Scientist: The target is the ATP-dependent Clp protease adaptor ClpS from Chitinophagaceae: MNHLNIQTAPLHEEELDIDVLVSNVSTFQLILWNDEINTFEWVIETLIDVCGHSEVQAEQCALLIHTKGKYAVKNGDYDTLKPMKDEISERGIGVTIEQLAD

The starting nanobody, numbered sequentially along its chain, is: EVQLLESGGGEVQPGGSLRLSCAASGFTLSRYSMHWYRQAPGKQREWVSTILRSGDTAYAESVKGRFTISRDNAKNTLYLQMSSLRAEDTAVYYCARDTGRRRENTVWGQGTLVTVKP

Folding the sequences together gives this model.
Amino acid sequence: MNHLNIQTAPLHEEELDIDVLVSNVSTFQLILWNDEINTFEWVIETLIDVCGHSEVQAEQCALLIHTKGKYAVKNGDYDTLKPMKDEISERGIGVTIEQLAD
Amino acid sequence: EVQLLESGGGEVQPGGSLRLSCAASGFTLSRYSMHWYRQAPGKQREWVSTILRSGDTAYAESVKGRFTISRDNAKNTLYLQMSSLRAEDTAVYYCARDTGRRRENTVWGQGTLVTVKP
Repeated sequence: MNHLNIQTAPLHEEELDIDVLVSNVSTFQLILWNDEINTFEWVIETLIDVCGHSEVQAEQCALLIHTKGKYAVKNGDYDTLKPMKDEISERGIGVTIEQLAD
Repeated sequence: EVQLLESGGGEVQPGGSLRLSCAASGFTLSRYSMHWYRQAPGKQREWVSTILRSGDTAYAESVKGRFTISRDNAKNTLYLQMSSLRAEDTAVYYCARDTGRRRENTVWGQGTLVTVKP
């Protein structure tokens, strides 16, 4: 597992350009875990509501979670993924944030 | 009342084919995700296949390429076409409908027995 350093380049723009560059260094995955408790429909609805997935994308994720046992449904920085993880966990669905594997 | 009734089970030789049917009543089948599960004697029930409301399908690895889930919305019926059957496919097969957020509310059929004779 490789830890990517998020490098804040010394950009002379003090605005969102620096923040955008930092946010584009994605090092984490939001992983949903299969269980025998939650229906496909609840997982699909959750991915749409919480992660902003399209219906087609959420359906594909739900099927992959079930067939593979787990699936990385979104990549991003920790601060973006953490609120999503917390909401999914509150909905009773197994979820972790894991460092993106190299 | 919401009911699921499986049929089409029976005895078959290895390599044979069967088509299972699941007649749904009391609801419109295409408005729900529908599943096939199976349970061999002394084993836990295992997932076999799913068809989502959209029509997208998925299969357990052990049956992929051999089984096909489908539905006929005009007849309100779910199907499982089984081919290249093996001894390990011997089980009672159940159709199931998701209900709400939790699988504890799943509607199950009574099951139909498939026996693959050696």

Colleague: Every structure and binding outcome here is predicted rather than measured.

Scientist: What does proline in place of the binder's Arg101, in CDR3, do?

Colleague: Predicted affinity decreases. Both residues lie against the target's Trp42 and hydrogen-bond to its Thr39 through their backbone, so the contacts don't explain the loss.

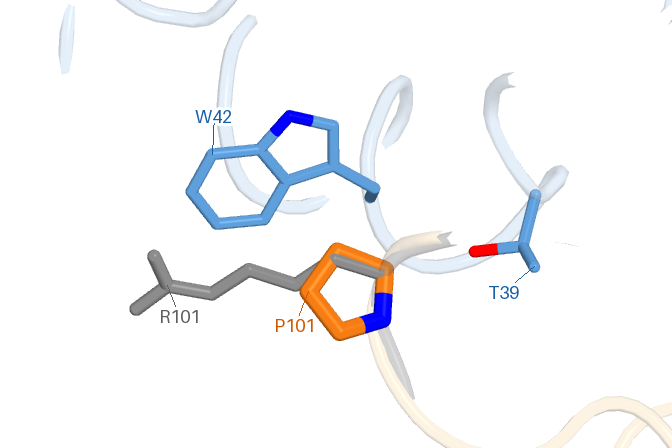
Proline (orange) in place of Arg101 (gray), with target residues Thr39 and Trp42 in blue. Throughout, dashed lines are the polar contacts of just the one model drawn; some don't hold up in repeat predictions, and the text doesn't count them.

Scientist: And isoleucine in place of Arg103, in the same loop?

Colleague: That is a predicted loss. Isoleucine still rests along the target's loop from Glu36 to Thr39 and keeps the backbone bond to Ile37. It gives up arginine's salt bridge to Glu36 and hydrogen bonds to His66 and the Asn38 backbone, some of which may matter here.

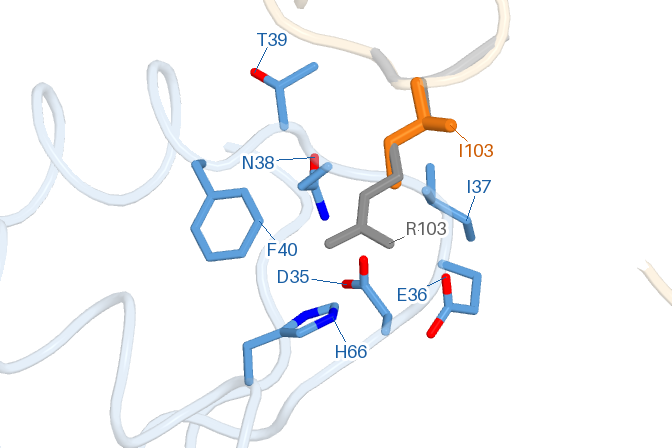
Isoleucine in place of Arg103, with target residues Glu36 to Thr39 and His66.

Scientist: What about lysine in place of the binder's Arg101?

Colleague: Predicted affinity is about level, so arginine stays. Lysine preserves the contacts with the target's Thr39 and Trp42, while the binder's Asp98 comes near the similarly charged target Glu41.

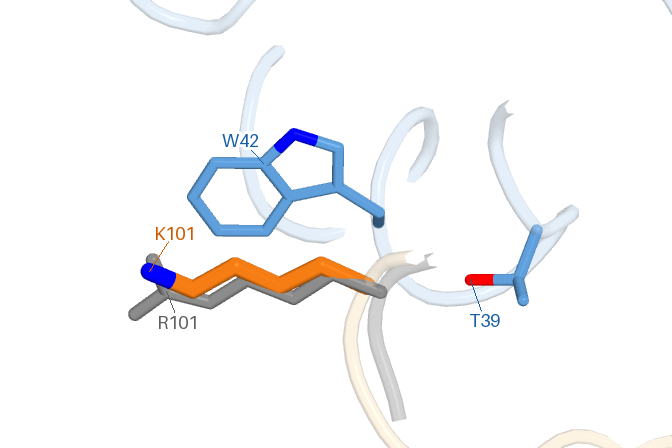
Lysine in place of Arg101, with target Thr39 and Trp42.

Scientist: How does asparagine in place of the binder's Arg103 fare?

Colleague: Predicted affinity falls. Asparagine hydrogen-bonds to the target's backbone at Glu36, Ile37 and Asn38, but apparently that doesn't make up for losing the Glu36 salt bridge, Asn38 packing and His66 bond together.

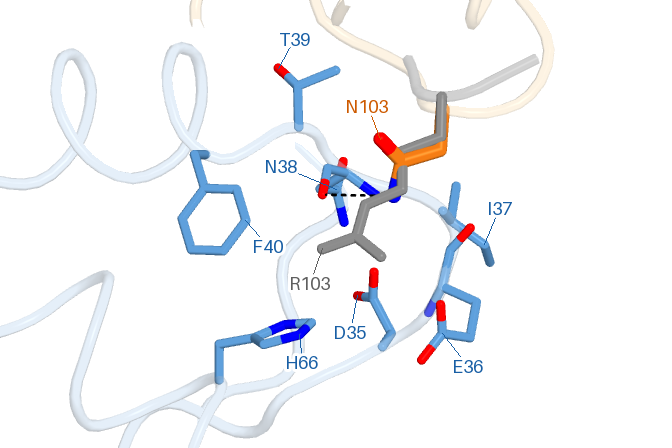
Asparagine in place of Arg103, with target residues Glu36 to Thr39 and His66.

Scientist: In CDR2, what comes of leucine in place of Asp56?

Colleague: Predicted affinity rises, and this becomes the running best. Aspartate hydrogen-bonds to the target's Gln60 but puts a negative charge beside Glu59. Leucine instead nestles against Glu59, Gln60 and Leu63 on that helix, probably relieving repulsion while adding nonpolar contact.

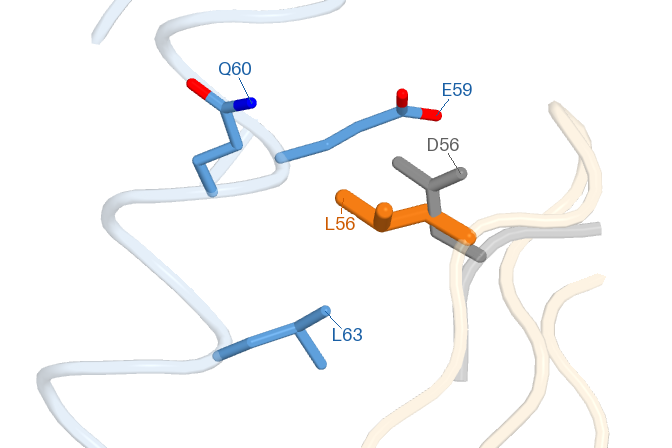
Leucine in place of Asp56, with target Glu59, Gln60 and Leu63.

Scientist: Building on that, what about isoleucine in place of Ser54 in CDR2?

Colleague: The change is computed to be unfavorable. Isoleucine touches the target's Glu55, Val56 and Glu59 and bonds to Glu59 through its backbone, and the binder's Arg53 gains a salt bridge there. However, it lacks serine's hydroxyl, and losing that side-chain bond to Glu59 may outweigh the additions.

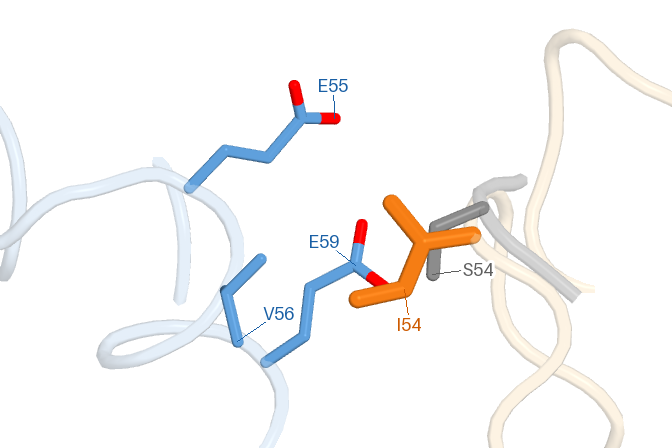
Isoleucine in place of Ser54, with target Glu55, Val56 and Glu59.

Scientist: And tryptophan in place of His35, in CDR1?

Colleague: Predicted affinity falls sharply. Tryptophan keeps histidine's contact with the target's Phe40 and reaches His66, but the binder's Leu52 loses target Ile44, and its Arg53 loses a salt bridge to target Glu41. The larger ring may push its neighbors out of position.

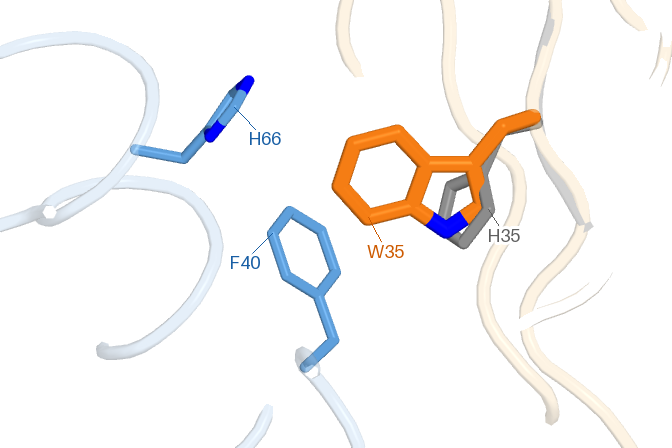
Tryptophan in place of His35, with target Phe40 and His66.

Scientist: This round puts tyrosine in place of the binder's Leu56. What happens?

Colleague: Predicted affinity decreases, so leucine stays. On the target, tyrosine keeps Gln60 and picks up Val56 but leaves Glu59 and Leu63. Its ring seems to fit this helix less well.

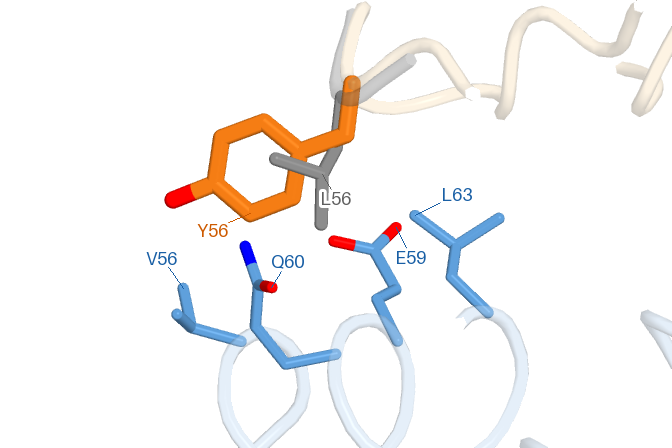
Tyrosine in place of Leu56, with target Val56, Glu59, Gln60 and Leu63.

Scientist: What about threonine in place of the binder's Ser54?

Colleague: It brings a predicted gain and joins Leu56 in the running best. Threonine keeps a side-chain hydrogen bond to the target's Glu59 and adds contact with Glu55, Val56 and Glu59. The binder's backbone at positions 53 and 54 now bonds to Glu59 too. Threonine plausibly combines isoleucine's branched packing with serine's hydroxyl.

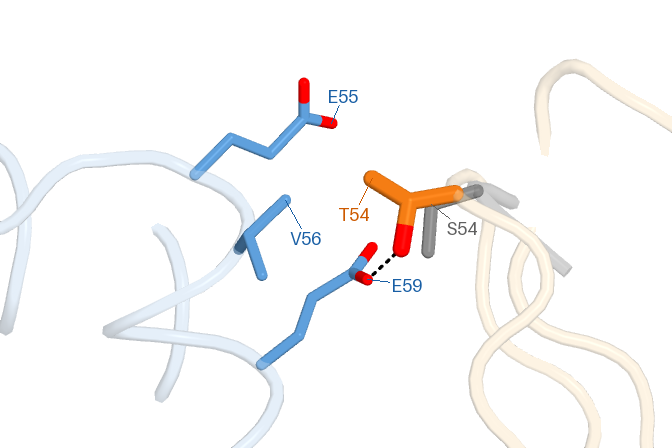
Threonine in place of Ser54, with target Glu55, Val56 and Glu59.

Scientist: Back in CDR3, how does valine in place of Arg103 do?

Colleague: Predicted affinity is essentially unchanged, and arginine is retained. Valine keeps contact with the target's Glu36, Ile37 and Thr39 and the Ile37 backbone bond, but loses the Glu36 salt bridge and the Asn38 contacts. The salt bridge therefore looks dispensable. In this running best, arginine already lacks its bond to target His66, which might explain why replacing it costs less than in earlier rounds.

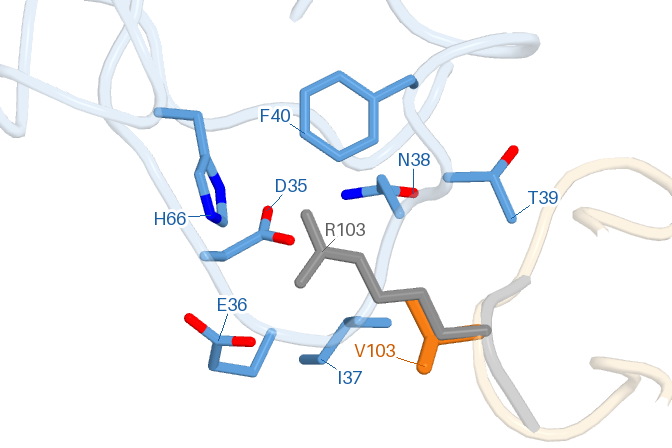
Valine in place of Arg103, with target residues Glu36 to Thr39 and His66.

Scientist: And histidine in place of Tyr32, in CDR1?

Colleague: Predicted affinity increases, so His32 is carried forward. Either residue only grazes the target's Glu41, and the contacts offer no explanation.

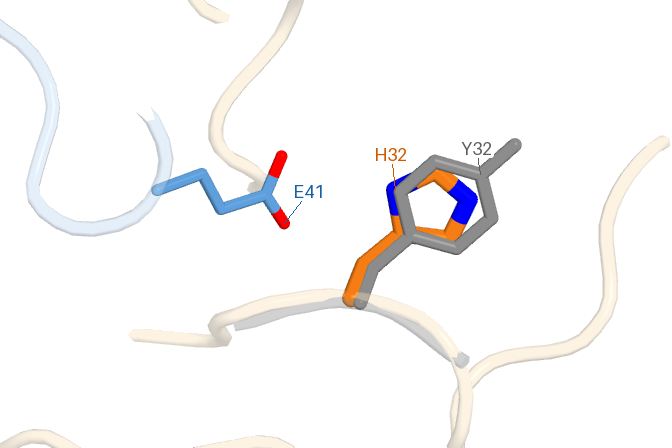
Histidine in place of Tyr32, with target Glu41.

Scientist: What does phenylalanine in place of Leu52 do in CDR2?

Colleague: The result is a predicted loss. Both side chains sit against the target's Phe40, Ile44, Glu59 and Leu63, but with phenylalanine the binder's Thr50 loses touch with Leu63. This largely hydrophobic patch may have little room for a ring.

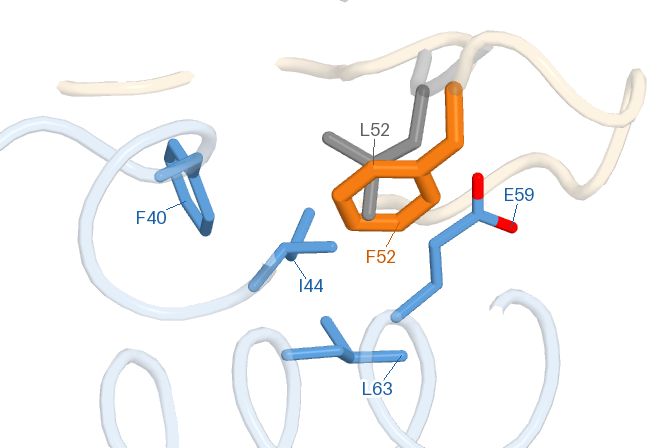
Phenylalanine in place of Leu52, with target Phe40, Ile44, Glu59 and Leu63.

Scientist: Suppose the binder has aspartate in place of Leu56, as at the start?

Colleague: Predicted affinity decreases steeply. Leucine's packing against the target's Glu59 and Gln60 gives way to a like charge beside Glu59, again suggesting repulsion. The binder's Thr50, Leu52 and Arg53 also lose contacts with target Leu63, Phe40 and Glu59, respectively, although its Arg103 regains the His66 bond.

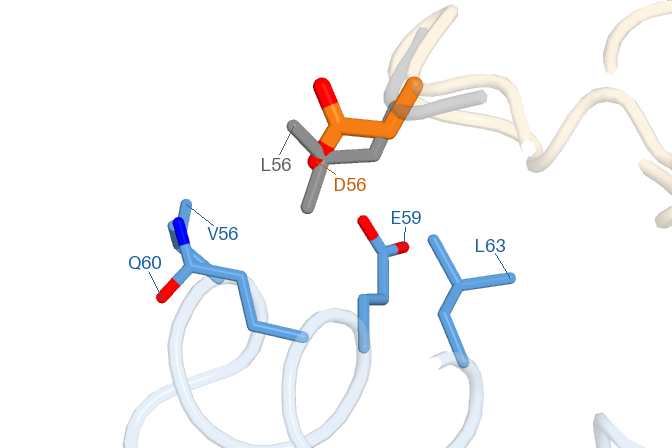
Aspartate in place of Leu56, with target Glu59, Gln60 and Leu63.

Scientist: How about methionine in place of Arg53, in CDR2?

Colleague: Predicted affinity holds roughly steady, and the running best keeps arginine. The salt bridge to the target's Glu55 disappears while the backbone bond to Glu59 survives, so the charge seems to add little.

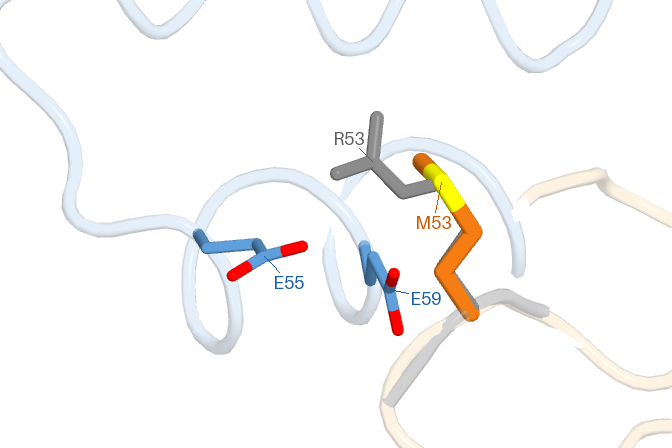
Methionine in place of Arg53, with target Glu55 and Glu59.

Scientist: And arginine in place of Ser33, in CDR1?

Colleague: That is computed to be strongly unfavorable. Arginine forms salt bridges with the target's Glu55 and Glu59 and touches Glu41 and Ile44, and the binder's Asp98 no longer sits close to Glu41's charge. But serine's backbone bond to Glu41 is lost. Perhaps the long side chain disturbs a close fit that charge pairing cannot replace.

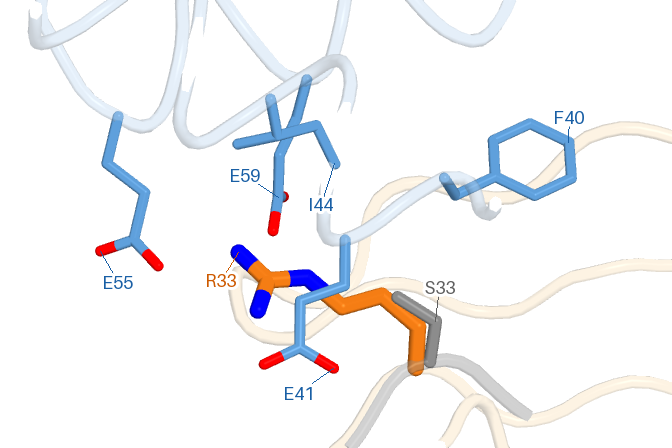
Arginine in place of Ser33, with target Glu41, Ile44, Glu55 and Glu59.

Scientist: What follows from histidine in place of the binder's Thr54?

Colleague: A large predicted loss. Histidine still hydrogen-bonds to the target's Glu59 and touches Glu55, but the Val56 contact goes, as do the backbone bonds from binder positions 53 and 54 to Glu59. A polar group seems insufficient without a compact shape.

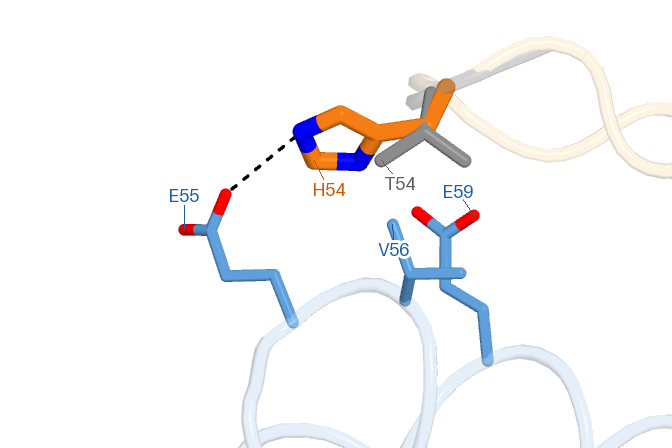
Histidine in place of Thr54, with target Glu55, Val56 and Glu59.

Scientist: And proline in place of that same Thr54?

Colleague: Predicted affinity falls a long way. Proline merely rests against the target's Glu59. Having neither a hydroxyl nor a backbone NH, it loses both of threonine's bonds there, a likely cause. Nearby contacts also shift: the binder's Arg53 loses its Glu59 bond and pairs with target Glu41, and its Thr50 moves from target Leu63 to Phe40.

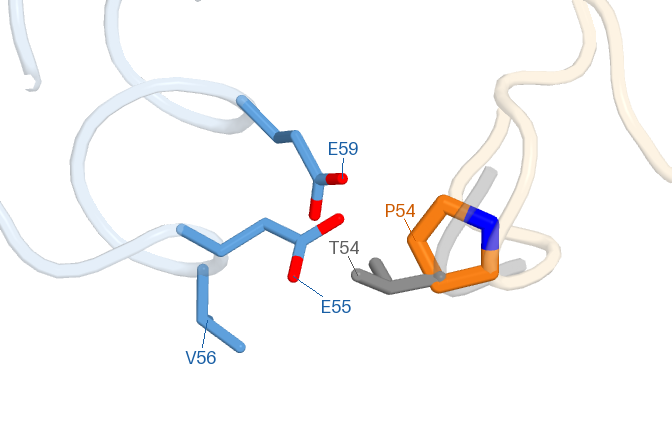
Proline in place of Thr54, with target Glu55, Val56 and Glu59.

Scientist: Which design is best overall?

Colleague: The one with histidine in place of Tyr32, threonine in place of Ser54 and leucine in place of Asp56. It has a confidently modelled interface and a large predicted gain over the start: EVQLLESGGGEVQPGGSLRLSCAASGFTLSRHSMHWYRQAPGKQREWVSTILRTGLTAYAESVKGRFTISRDNAKNTLYLQMSSLRAEDTAVYYCARDTGRRRENTVWGQGTLVTVKP

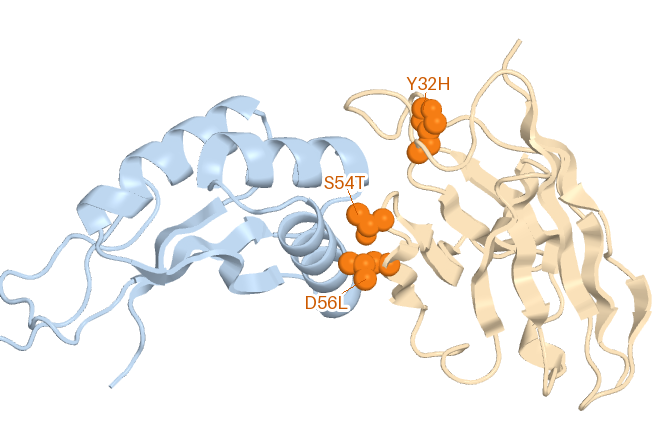
The final complex, with the target pale blue, the binder pale orange, and the changed side chains His32, Thr54 and Leu56 as orange spheres.

Scientist: So what does this target want from a binder?

Colleague: The predictions favor a CDR2 fitted closely around the target's Glu59: compact, hydroxyl-bearing threonine at 54, available backbone donors at 53 and 54, and leucines at 52 and 56 against the helical surface. In CDR1 they favor a small residue at 33, histidine at 35 against target Phe40 and, for unclear reasons, histidine at 32.

The binder's framework Trp47 covers target His66 and Thr67, while CDR3 residues 98, 100, 101 and 103 hold the target's Glu36 to Trp42 stretch, with many bonds involving backbone. Arginine or lysine serves at 101. Arginine suits 103, though valine matches it in a later design.

The predictions disfavor a negative charge at binder position 56, proline at 54 or 101, isoleucine at 54 and, in the starting design, isoleucine or asparagine at 103. They also disfavor the bulkier residues tried at 33, 35, 52, 54 and 56, even where these add contacts or salt bridges.